# A nanobody against a SpoU-type tRNA/rRNA methyltransferase domain

Target sequence: MPDVLRTARRVVVMESVNDHTNIGAIFRSAAALGMDAVLLSPDCADPLYRRSVKVSMGAVFSVPYARLDIWPQGLEAVREAGFRLLALTPGEKARSLDEVAPHRMDRVALMLGAEGAGLSRRALAAADEWVRIPMSHGVDSLNVGAAAAVAFYAVATGRPRE

Starting nanobody: EVQLVESGGGVVQPGRSLRLSCAASGFTLSDHDIHWVRQAPGKGLEWIGNIDSDGDTDYNPSLKSLVTISRDDSTNTLYLQMNSLRAEDTAIYYCAKEGPPDPTEGFEWHKPYWGKGTLVTVSS

Structure prediction before any mutation:
Amino acid sequence: MPDVLRTARRVVVMESVNDHTNIGAIFRSAAALGMDAVLLSPDCADPLYRRSVKVSMGAVFSVPYARLDIWPQGLEAVREAGFRLLALTPGEKARSLDEVAPHRMDRVALMLGAEGAGLSRRALAAADEWVRIPMSHGVDSLNVGAAAAVAFYAVATGRPRE
Amino acid sequence: EVQLVESGGGVVQPGRSLRLSCAASGFTLSDHDIHWVRQAPGKGLEWIGNIDSDGDTDYNPSLKSLVTISRDDSTNTLYLQMNSLRAEDTAIYYCAKEGPPDPTEGFEWHKPYWGKGTLVTVSS
């Protein structure tokens, strides 16, 4: 197993995020909020493409990343490394991130899906839990970059009190 | 052996210009996208810009009017020209390239090669 996953506690997993701006924004937030690594489905955009590097403000150089060979079956190696796979989805069966209390978990892999479509049925089936960001006023979605930042804060191990 | 060695840093007064160098060995610069990145004290990495294999450059929009990246293929050396330096430009400056993919255990890992960095201090 790569040394990155052996020591990592917070990992981001992306499915089909193929907009270079969204990739860059997610990497920027991952670096700022203490994510240890990023894993990409095969069809994700290249984080080193010029637009993604520019949007991330160079965060793609701070956070190790890998592309999986086989999706979503390759996630089994992540689970075997001790990570609990949390799929971020607005579905009614998902538990609130606050109820799950993922900041208290030893190793967390947070799964994010494409803008609009979200995580595929196959990706959701691979997850250990389905989680959602609690929302108000009947709103049930956020831009994927904003959702990522909120979720990263919720899972972070060094989260400030208050 | 792949190496990137930055030089040209030092103490410089505000408003002045400075040119940094990145000498590459073990590979040909013009075969790769090469980036300049900096890290101010207590801050995260900030991307400055890059030059691709065709010689095309792209820059951080906030720095675009202040920096120029160039490459001398005959000496395998990358340059960063910085103008109108301010105290906020105090940082360690690095050049970086994408390392080879590491296809381990069903994952294709990407880790950049970094130079050792050169310190620029903008102070009166």

The site spans a target strand, Y65 to L68, and neighbouring helices and loops. The binder's CDR3 runs along this strand, its CDR2 meets target R50 and K54, and its framework and CDR1 cover target V53 and F61. Numbering is sequential along each chain and follows no antibody scheme. Residues belong to the binder unless identified as the target's.

All structures and binding outcomes here are computed predictions, not measurements. Each mutant is made from, and compared with, the working design, meaning the best so far.

## CDR2 and target R50

D52→Y replaces an aspartate that forms a salt bridge with target R50. The model estimates that this boosts binding, and the mutant becomes the working design. Y52 lies against the arginine while D54 and D56 form salt bridges to it, so the loop may gain an aromatic contact without giving up charge pairing.

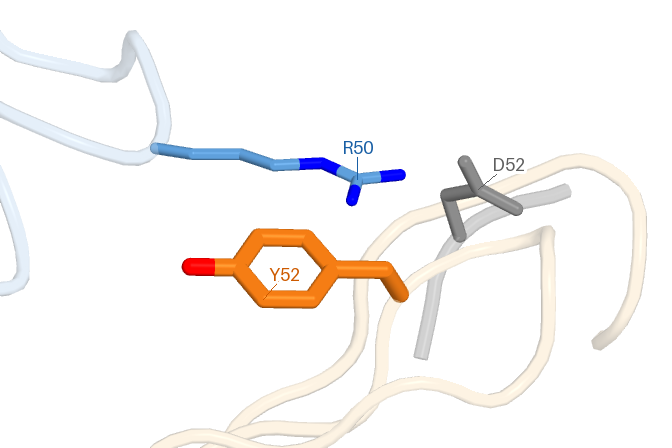
D52→Y beside target R50, with the old side chain gray, the new one orange and target residues blue. Throughout, dashed lines are the polar contacts of just the one model drawn; the description keeps to bonds found in a majority of the models.

## CDR3 along the target strand

T104→R, G106→A and E108→F come together. T104 touches target P2, while G106 and E108 make backbone hydrogen bonds with target D69 and R67, respectively. If the binder takes on these changes, its predicted engagement is severely impaired, and they are dropped. No reliable binding arrangement emerges. Losing glycine may restrict a necessary backbone shape, but no change is tested alone.

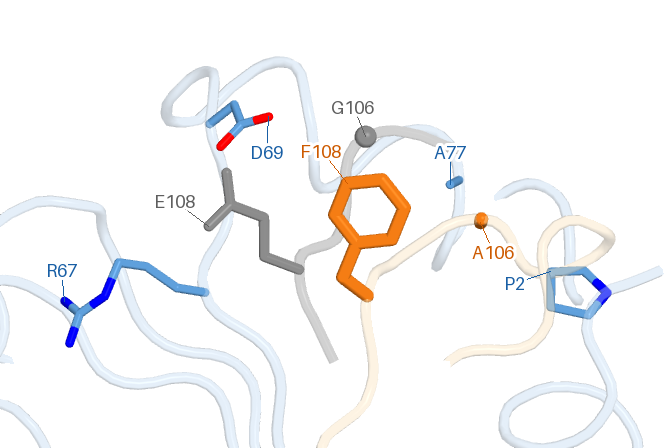
E108→F and G106→A with target P2, R67, D69 and A77.

F107→K replaces a ring nestled against target L5, L68 and A77. The computed binding call is a large loss, so F107 stays. The mutant cannot be placed with confidence, plausibly because burying a charge among hydrophobic side chains is costly.

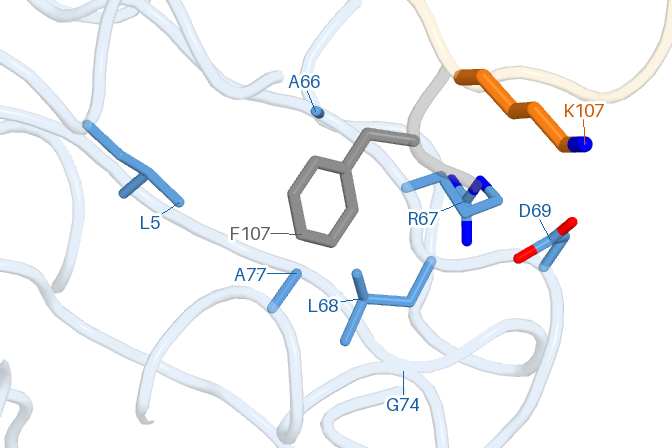
F107→K with target L5, A66, R67, L68, D69, G74 and A77.

The binder is next altered by K111→W, at a position with no lasting target contact. Its modelled grip is greatly loosened, and K111 is kept. The complex becomes uncertain, and the contacts offer no explanation, though a bulky indole might disturb the loop's shape.

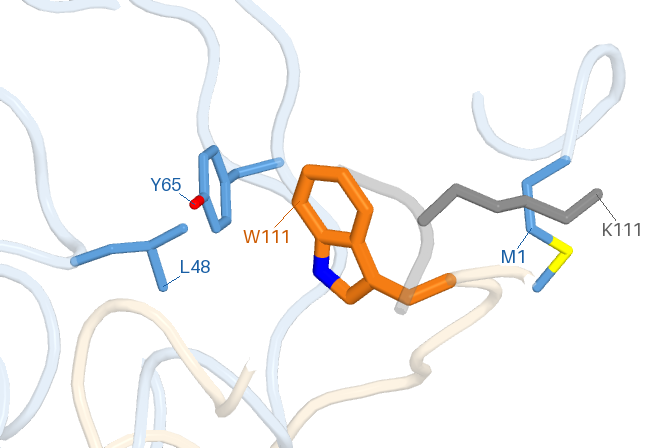
K111→W laid onto the earlier design's pose, with target M1, L48 and Y65.

P112→I replaces a proline resting on target F61. The mutant seems, in the prediction, to bind about as strongly as the working design, which stands. Isoleucine touches the same ring, suggesting that either nonpolar side chain serves here.

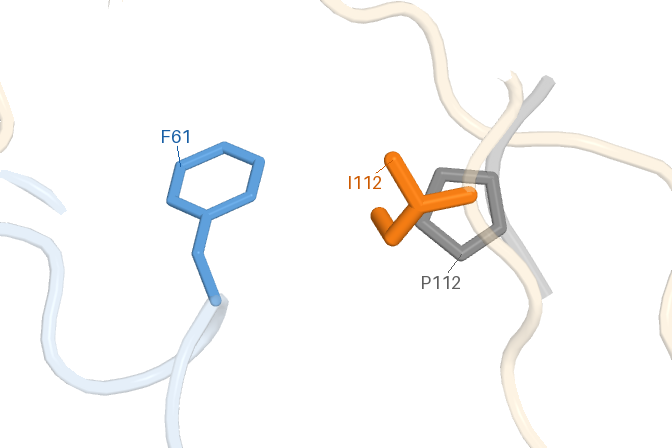
P112→I beside target F61.

## Charged positions in CDR2 and CDR3

Y52→D removes the tyrosine from target R50, and E105→P replaces a glutamate with no consistent target partner. With both changes, the complex is expected to form less readily, and the mutant is set aside. D52 regains its salt bridge, D54 and D56 lose theirs, and P105 finds no stable contact. Undoing the earlier arrangement around the arginine may account for the loss in this background.

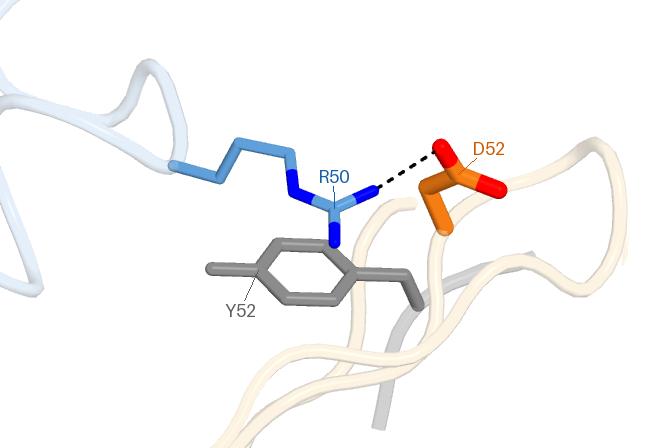
Y52→D beside target R50.

E98→K reverses the charge of a residue touching target L48 and F61. The model estimates diminished binding, so E98 remains. Lysine still reaches target L48 but leaves target F61, and W47 loses contact with target V53 and F61. Poorer coverage of this hydrophobic patch is a likely cause.

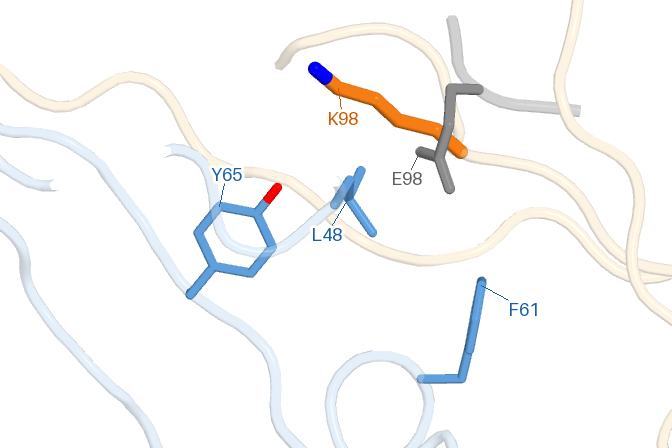
E98→K with target L48, F61 and Y65.

The next mutant combines Y52→D, T104→I and E108→R. Y52 touches target R50, T104 touches target P2, and E108 bonds to the backbone of target R67 near the like charge of target D69. Engagement is predicted to be roughly preserved, and the working design is unchanged. I104 keeps its predecessor's contact, and D52 takes over the salt bridge from D54 and D56. R108 retains the backbone bond and pairs with target D69 but sits near the positive target R67, perhaps trading one repulsion for another.

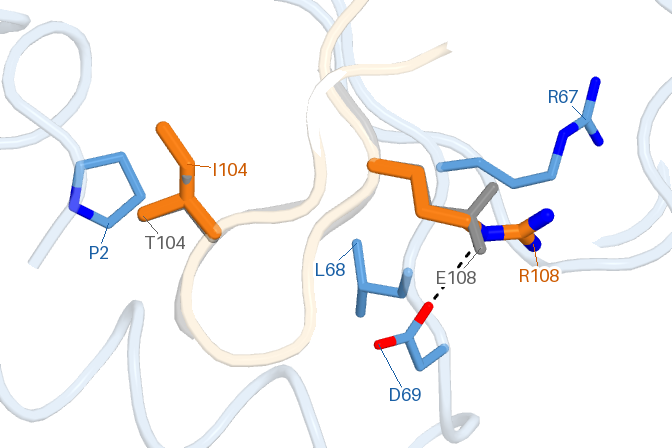
E108→R and T104→I with target P2, R67, L68 and D69.

## Around target L48 and F61

P103→Y, H110→G and P112→I are made together. P103 has no regular target contact, H110 lies against target L48, F61 and Y65, and P112 touches target F61. The predicted call is a gain, and all three enter the working design. Y103 remains unengaged, G110 keeps the backbone bond with target Y65, and I112 reaches both target L48 and F61. Since P112→I alone makes little difference, removing the histidine may give isoleucine room, although the credit cannot be divided.

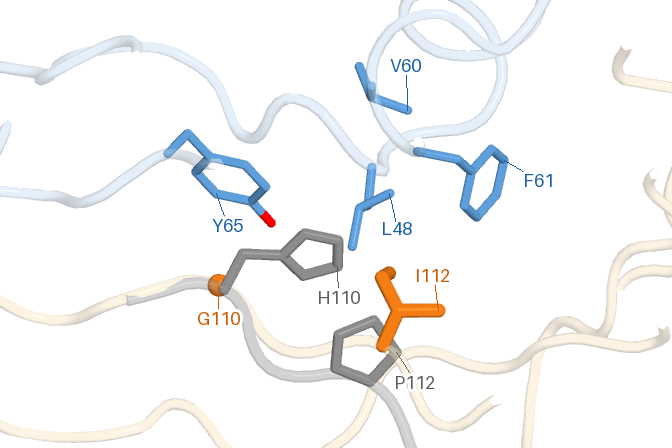
H110→G and P112→I with target L48, V60, F61 and Y65.

The binder is then altered by D54→P and I112→W. D54 pairs with target R50, and I112 spans target L48 and F61. The computed grip is greatly loosened, and neither change is kept. P54 loses the salt bridge, and W112 touches only target F61. Lost charge, a constrained CDR2 or an oversized ring could each contribute.

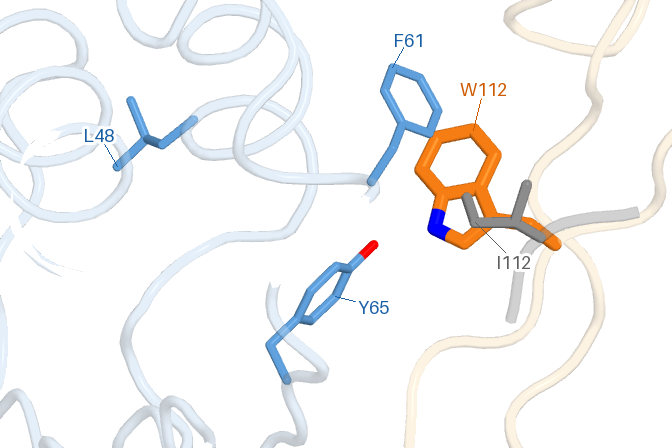
I112→W with target L48, F61 and Y65.

## The strand and its flanking pocket

G106→R, F107→Y and E108→W alter consecutive residues. G106 and E108 bond to the target backbone, while F107 sits among target L5, L39, A66, L68, A77 and V78. In the model, this mutant seems to bind less strongly than the working design and is not retained. R106 exchanges its backbone bond for a salt bridge with target E80, while W108 keeps its own. Y107 bonds to the backbone of target G74 but loses target L39 and V78. The new polar contacts apparently fail to repay the lost packing and backbone pairing.

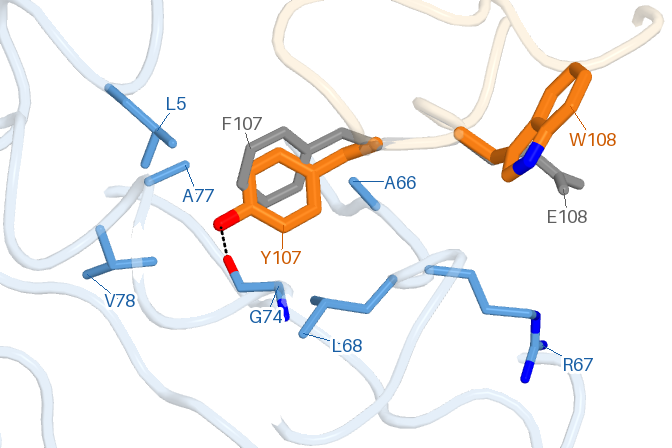
F107→Y and E108→W with target L5, A66, R67, L68, G74, A77 and V78.

E105→P and G110→H replace, respectively, a glutamate without a settled contact and a glycine bonded to the backbone of target Y65. If the binder undergoes both, the complex is expected to form about as readily, so the working design stands. P105 stays unengaged. H110 keeps the backbone bond, adds a hydrogen bond to target Y65 and touches target L48, which I112 releases. Positions 110 and 112 may therefore compete for the same surface.

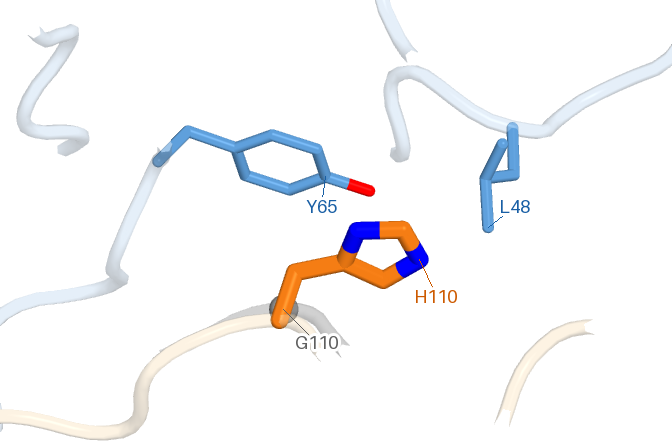
G110→H with target L48 and Y65.

## Across the CDR loops

Y52→D and E105→P are now applied to the design carrying Y103, G110 and I112. Y52 rests on target R50, and E105 has no persistent partner. The model estimates boosted binding, and both changes are carried forward. D52 packs against target R50 as well as pairing with its charge, and D56 adds a backbone hydrogen bond to that arginine, although D54 loses its bridge. P105, still unengaged, may stiffen CDR3. The same pair is unfavorable earlier, so its effect appears to depend on the rest of CDR3.

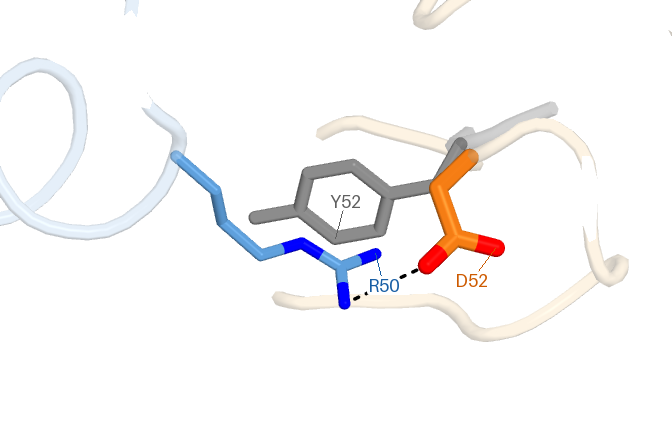
Y52→D beside target R50.

D102→L replaces a residue that only grazes target M1, and F107→D replaces the ring in the pocket around target L5 and L68. With these changes, predicted engagement is severely impaired, and both are dropped. No dependable complex emerges. As with F107→K, charge in the pocket is the likely problem, though D102→L may contribute.

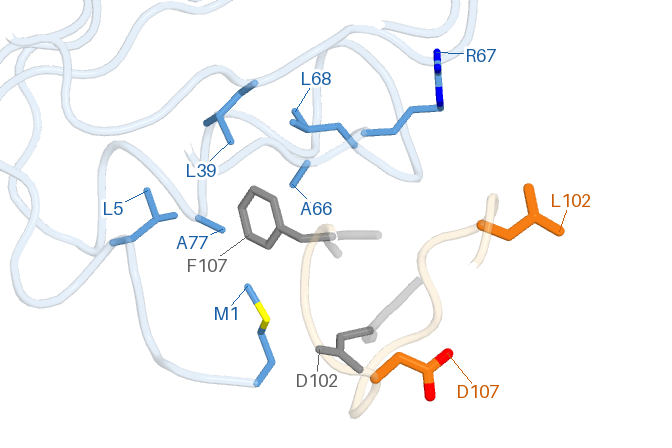
F107→D and D102→L laid onto the earlier design's pose, with target M1, L5, L39, A66, R67, L68 and A77.

H35→F replaces a CDR1 histidine touching target V53 and F61. The computed call is essentially no change, and H35 stays. Phenylalanine keeps both contacts, suggesting that either ring fits.

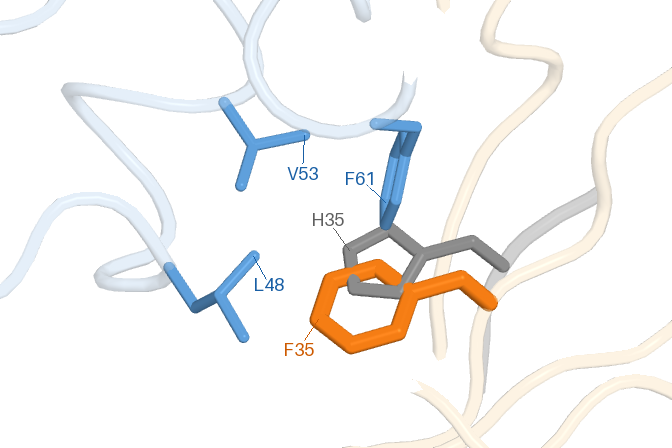
H35→F with target L48, V53 and F61.

## The whole interface

The best design overall is: EVQLVESGGGVVQPGRSLRLSCAASGFTLSDHDIHWVRQAPGKGLEWIGNIDSDGDTDYNPSLKSLVTISRDDSTNTLYLQMNSLRAEDTAIYYCAKEGPPDYTPGFEWGKIYWGKGTLVTVSS

It differs from the start by P103→Y, E105→P, H110→G and P112→I, and is predicted to bind far better.

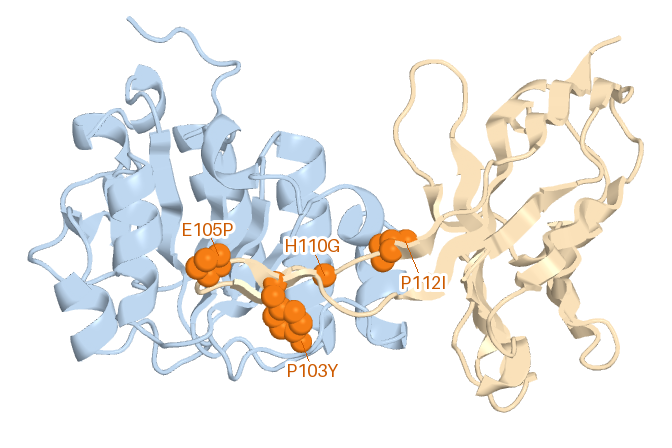
The final complex, with the target pale blue, the binder pale orange and side chains that differ from the start as orange spheres.

The predictions favor a CDR3 whose backbone at 106, 108 and 110 pairs with target D69, R67 and Y65, with phenylalanine at 107 in the hydrophobic pocket and W109 packed alongside. Target L48 and F61 suit a moderately sized nonpolar residue at 112, together with glycine at 110. V37, L45, W47, W114 and a ring at 35 cover the patch around target V53 and F61. Acidic residues at 52 and 58 complement target R50 and K54, although tyrosine can serve at 52 depending on the background.

The predictions disfavor charge at 107, lysine at 98 and tryptophan at 111. Mutants that replace G106, or combine proline at 54 with tryptophan at 112, also fare poorly, but those warnings rest on changes made together.